Engineer: An arginine stands in a loop of this target, just after a glycine and a proline. The protein is a mannose-6-phosphate isomerase-like cupin, and a minibinder faces that loop.

Target: MPASVIDRRDGRPDGENWTENFEELPGGAGISIILESTSEAGAGPRLHRHPYAETFVIRRGSAVFTIGADKVAARAGQVLVVPAGTPHKFTTGPDGYEAVHIHAGPRFVTEWLE

Starting binder: QSESEEAERQYERRKEAMEKLKRVSSPEDLEDALDVVKDLLKEELKNSGASPKAKAEAREILAFAKKIEEEIESGDVIKKGRKLAFALGPQFLH

Modelled complex:
Amino acid sequence: MPASVIDRRDGRPDGENWTENFEELPGGAGISIILESTSEAGAGPRLHRHPYAETFVIRRGSAVFTIGADKVAARAGQVLVVPAGTPHKFTTGPDGYEAVHIHAGPRFVTEWLE
Amino acid sequence: QSESEEAERQYERRKEAMEKLKRVSSPEDLEDALDVVKDLLKEELKNSGASPKAKAEAREILAFAKKIEEEIESGDVIKKGRKLAFALGPQFLH
């Protein structure tokens, strides 16, 4: 099977606030991906969960995650894993946040709790 | 219309709005994306099943979209589109 190259929509994004979403990836990849960056502090999703695990590869900045009953301060260079079915949310830190979010399923599936 | 069909329609409309915001390269593009975004947020505000927190987020983002619309001619439309996409992403497609 030939490889697939899937580009960001605009090539390299300009600036500090952007998000890119990839799902239904070819070749049986079995994951969905969010690439995102922000300069804003205090941003982030409402509490939610997925039927699969989600892995956060933090590239720049920091965020405080709520994962189940725990709060976890995470920063650039760390990899954070939220197990399947676990309620979570995060709030970006004072220097913003850039990360790769890897959903362990072929499509985004989200149950909003808030 | 069944609830399953409406949920799929809402998901696809959210994806479309995000794509439009990421494609913005002109004031016209931003206006088009803002129309879709405002419609989605207004529907969320009318949704009796939406949580109070979801409605609070929808109000904040709707206010932000309206502010962008009032200032569409001043500043970088690409940056505005991307900033709004990031505000919506966590609430739409996370």

Analyst: That arginine is R46. Every structure and binding effect here comes from computation, not experiment. Each candidate edits the baseline, the best binder so far.

Engineer: Would H94→Y, at the binder's tip, make a stronger or weaker candidate?

Analyst: Far weaker, it seems, with no reliable modelled pose. H94 hydrogen-bonds to target E36 and T110 and rests against P45 and F90. Tyrosine may be too long for that pocket.

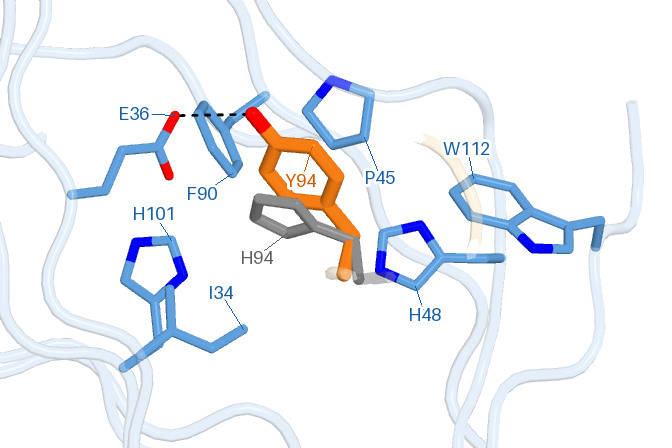
H94→Y near target E36, P45 and F90, with the old side chain gray, the new orange and target residues blue. The close-ups each come from a single predicted structure, whose polar contacts are dashed; the text goes by what most predictions agree on, which may be fewer bonds.

Engineer: Would you expect A54→E with K83→R to loosen the hold?

Analyst: Yes, sharply, in the prediction. A54 in helix 3 touches target R46, and K83 in helix 4 touches target N17. The candidate finds no dependable placement, and either edit could be responsible.

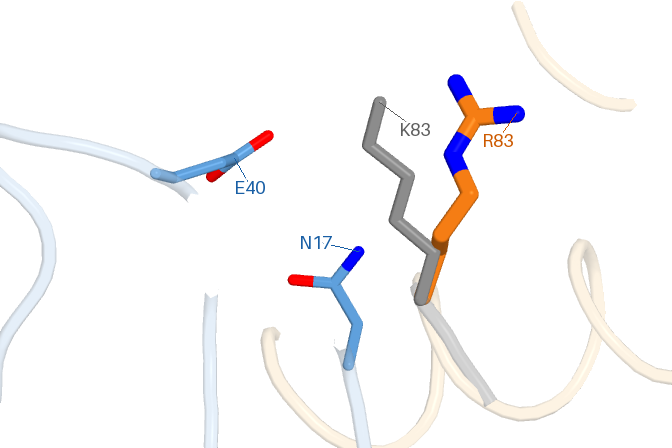
K83→R, overlaid on the earlier pose, near target N17 and E40.

Engineer: Is binding enhanced by S25→R?

Analyst: No, predicted binding is greatly diminished, and the pose becomes uncertain. This loop serine has no lasting target contact, so contacts don't explain the loss.

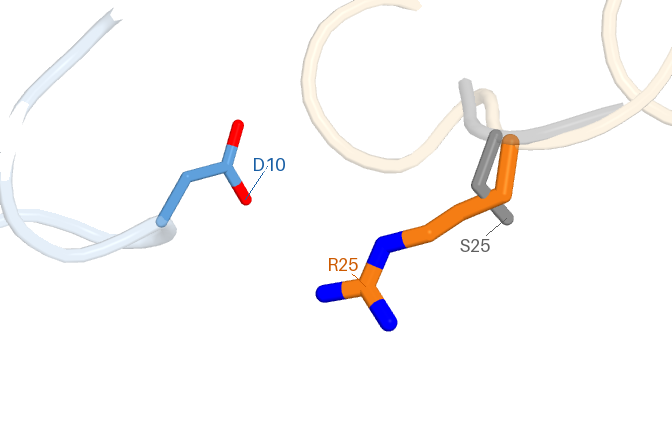
S25→R, overlaid on the earlier pose, near target D10.

Engineer: Suppose someone swaps in Y11→W and Q91→E. An upgrade?

Analyst: No, a large predicted downgrade, without a trustworthy pose. Y11 in helix 1 hydrogen-bonds to target E23, and Q91 in helix 4 to target R46 and the G44 backbone. Tryptophan lacks the hydroxyl and glutamate the amide donor; either might matter.

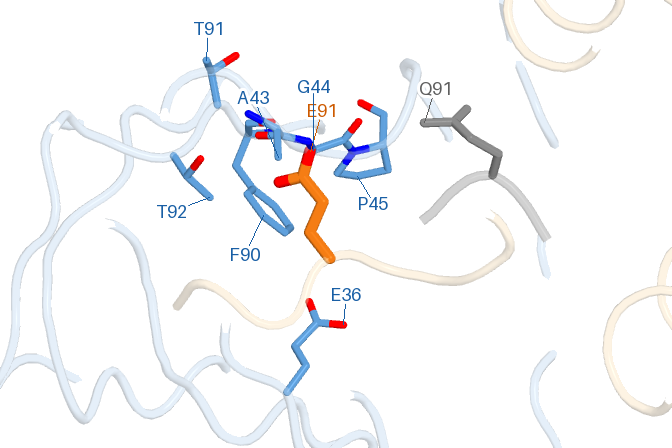
Q91→E, overlaid on the earlier pose, near target G44 and P45.

Engineer: How does K53→D with A54→E fare?

Analyst: Far worse, as modelled, with no settled placement. Binder K53 forms a salt bridge with target E114, which aspartate would likely repel. A54→E appears in another heavy loss too, but never alone.

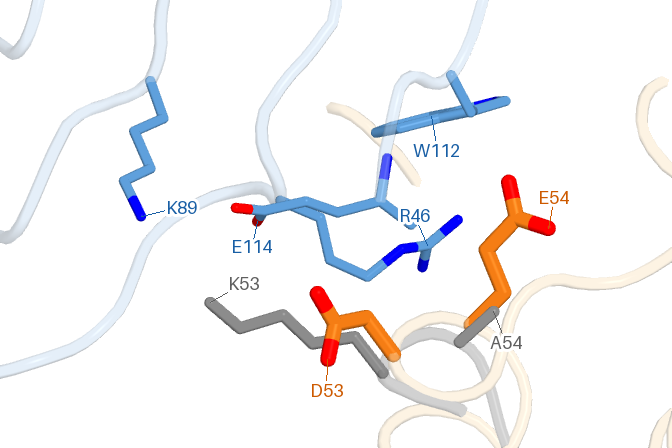
K53→D and A54→E, overlaid on the earlier pose, near target R46 and E114.

Engineer: True or false: I78→E changes binding very little.

Analyst: False; predicted binding improves, making this the baseline. Neither residue at this helix 4 position keeps a target contact, so the effect looks indirect. Nearby, binder R82 gains a salt bridge to target E16, and binder F86 trades target S37 for W18.

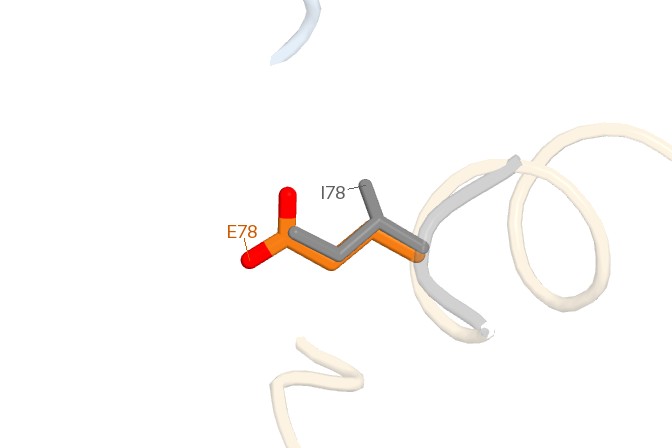
I78→E, with the old binder overlaid on the new pose and no target residue close enough to draw.

Engineer: Do A54→G, E57→W and P90→V make a stronger or weaker candidate?

Analyst: Stronger, the prediction suggests, and all three carry forward. Positions 54 and 57 now only graze target R46, losing E57's salt bridge. Valine covers target G44 and P45, where the baseline's proline meets just P45. It may also steady helix 4, but no edit is isolated.

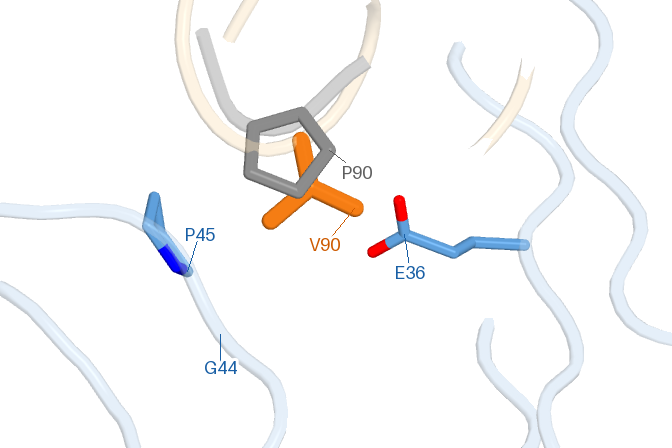
P90→V near target G44 and P45.

Engineer: Would Y11→E, L93→M and H94→D loosen the hold?

Analyst: Yes, it is predicted to loosen drastically, leaving no credible pose. The edits put acids where Y11 and H94 hydrogen-bond to target E23 and E36, so repulsion is plausible. Binder L93 only skims the target beforehand.

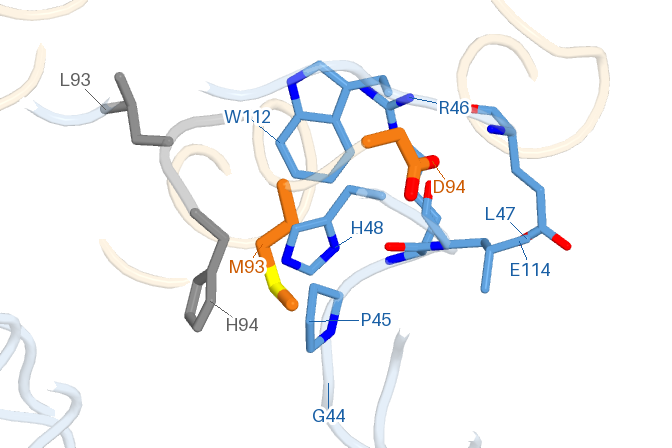
H94→D and L93→M, overlaid on the earlier pose, near target P45, H48 and W112.

Engineer: Is binding enhanced by V90→I with Q91→H?

Analyst: Yes, enhanced in the model, and this becomes the baseline. Isoleucine keeps target G44 and P45 covered, while histidine gives up glutamine's hydrogen bonds. The gain may lie elsewhere: binder L93 settles against target N21 and F108, and binder K83 pairs with target E40.

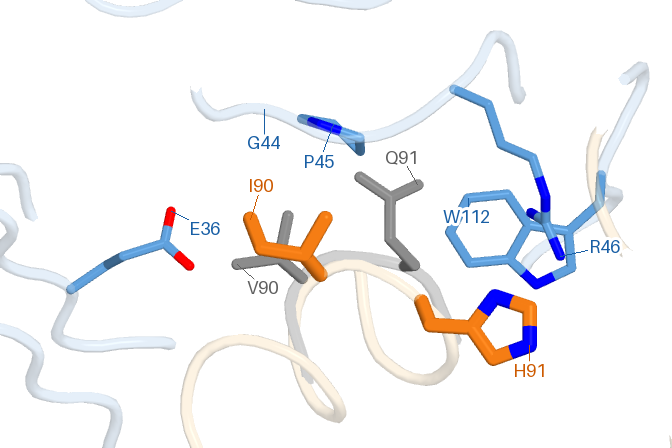
V90→I and Q91→H near target G44, P45 and R46.

Engineer: Would K53→Q with R82→E be an upgrade?

Analyst: No, more of a predicted wash, so the baseline stays. Glutamine still touches target E114, losing the salt bridge but also the like charge near target K89. Binder position 82 switches its salt bridge from target E16 to R9. These trades may cancel.

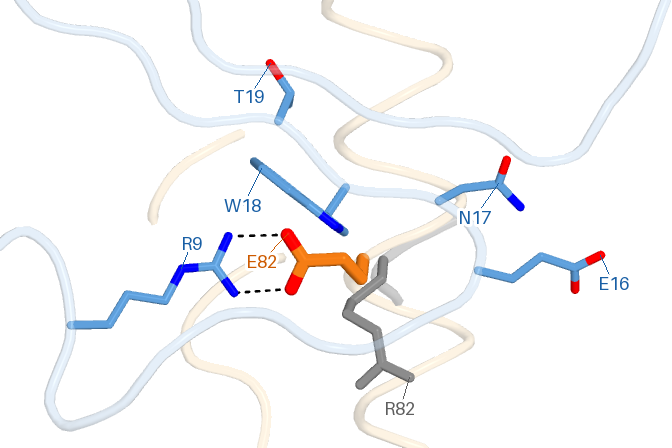
R82→E near target R9, E16 and W18.

Engineer: How does the candidate with A85→N, I90→V and F92→L fare?

Analyst: Worse, by prediction. These helix 4 edits leave positions 85 and 92 just brushing target T19 and W112, while valine loses target P45. Valine reaches P45 in an earlier design, so its size alone may not explain this.

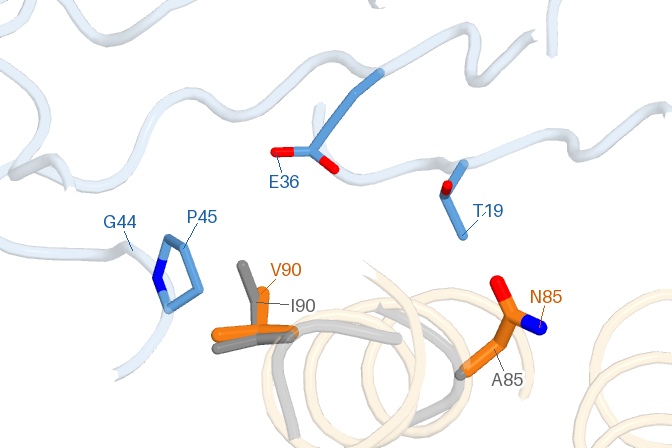
I90→V and A85→N near target T19, G44 and P45.

Engineer: True or false: K22→N changes binding very little.

Analyst: True, as computed, and it is not kept. Both helix 1 residues hydrogen-bond to the target's T19 backbone. An added backbone bond to target R9 brings no evident benefit.

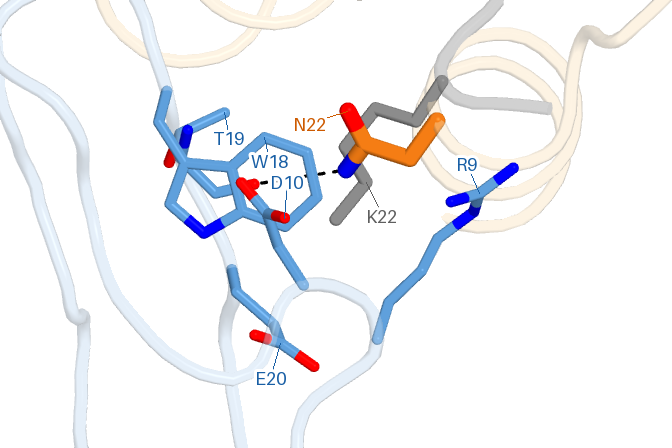
K22→N near target R9 and T19.

Engineer: Is E19→M with K83→L stronger or weaker?

Analyst: Neither; it seems equivalent in the model, leaving the baseline unchanged. The binder loses salt bridges to target R9 and E40, while leucine leans on target N17. Those bridges may be worth little, or be offset.

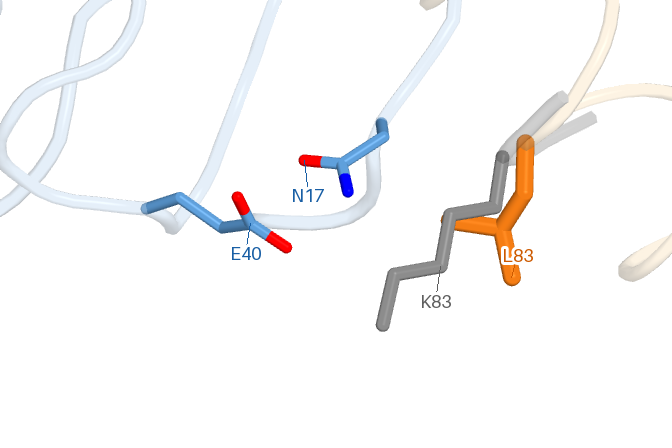
K83→L near target N17 and E40.

Engineer: Would you expect K22→N, W57→F and L93→P to loosen the hold?

Analyst: Yes, the modelled hold loosens greatly. K22→N alone is neutral, which points toward the others. Phenylalanine has less contact with target R46. Proline keeps target F108 but loses N21, and may constrain the binder's tail.

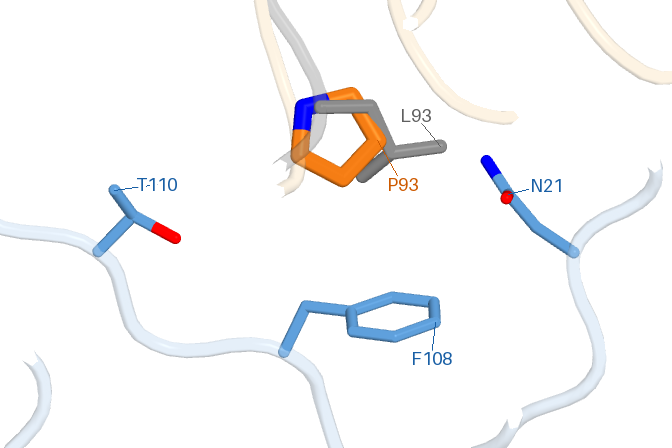
L93→P near target N21 and F108.

Engineer: Do Y11→K, K15→R and H94→M enhance binding?

Analyst: No, predicted binding is diminished. The helix 1 edits lose both the hydrogen bond and the salt bridge to target E23. Methionine fits among target P45, F90, H101 and W112, but lacks histidine's bond to E36. Any of these losses could contribute.

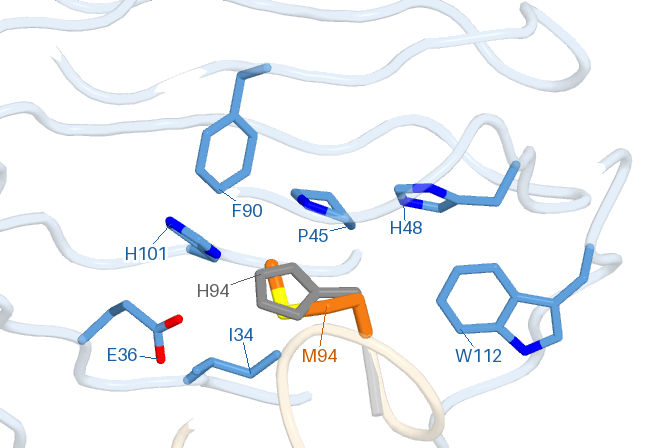
H94→M near target E36, P45, F90, H101 and W112.

Engineer: Suppose someone swaps in W57→E and K83→N. An upgrade?

Analyst: Yes, a predicted upgrade, and both are kept. Glutamate restores the salt bridge to target R46, where tryptophan only rests against it. Asparagine exchanges the bridge to target E40 for a hydrogen bond to N17. Their shares cannot be separated.

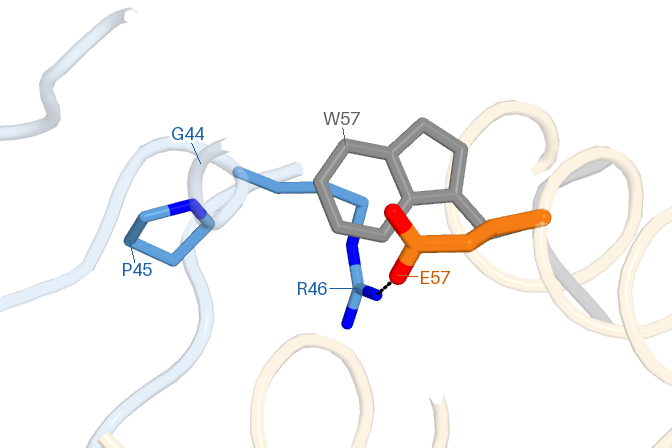
W57→E near target G44, P45 and R46.

Engineer: Which design is best overall?

Analyst: That last candidate, predicted to bind far better than the start, with a confident interface. It carries A54→G, I78→E, K83→N, P90→I and Q91→H.

Final binder: QSESEEAERQYERRKEAMEKLKRVSSPEDLEDALDVVKDLLKEELKNSGASPKGKAEAREILAFAKKIEEEIESGDVEKKGRNLAFALGIHFLH

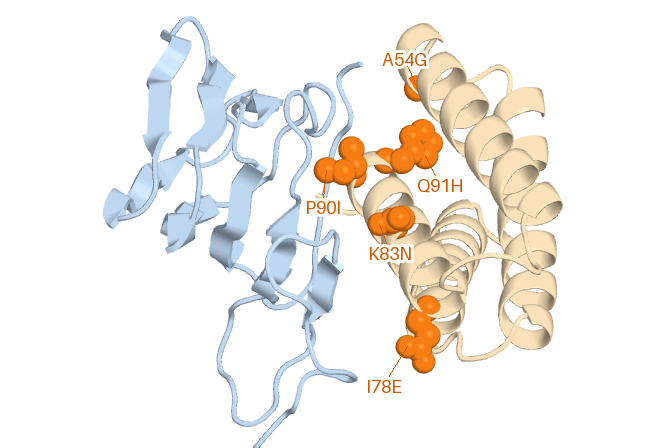
The final complex, with the target pale blue, the binder pale orange and side chains that differ from the start as orange spheres.

Engineer: What does this target want from a binder?

Analyst: The predictions favor histidine at binder position 94, bonding to target E36 beside P45 and F90. Around it, they favor isoleucine at 90 over target G44 and P45, and leucine at 93 against target N21 and F108. Binder E57 and H91 offer charge and hydrogen bonding to target R46, binder Y11 and K15 hold target E23, and binder N83 meets target N17. Glutamate at 78 helps without steady contact.

They disfavor tyrosine at 94 and arginine at 25. Less certainly, since these edits come in groups, avoid acids at binder positions 11, 53, 54, 91 and 94, and proline at 93.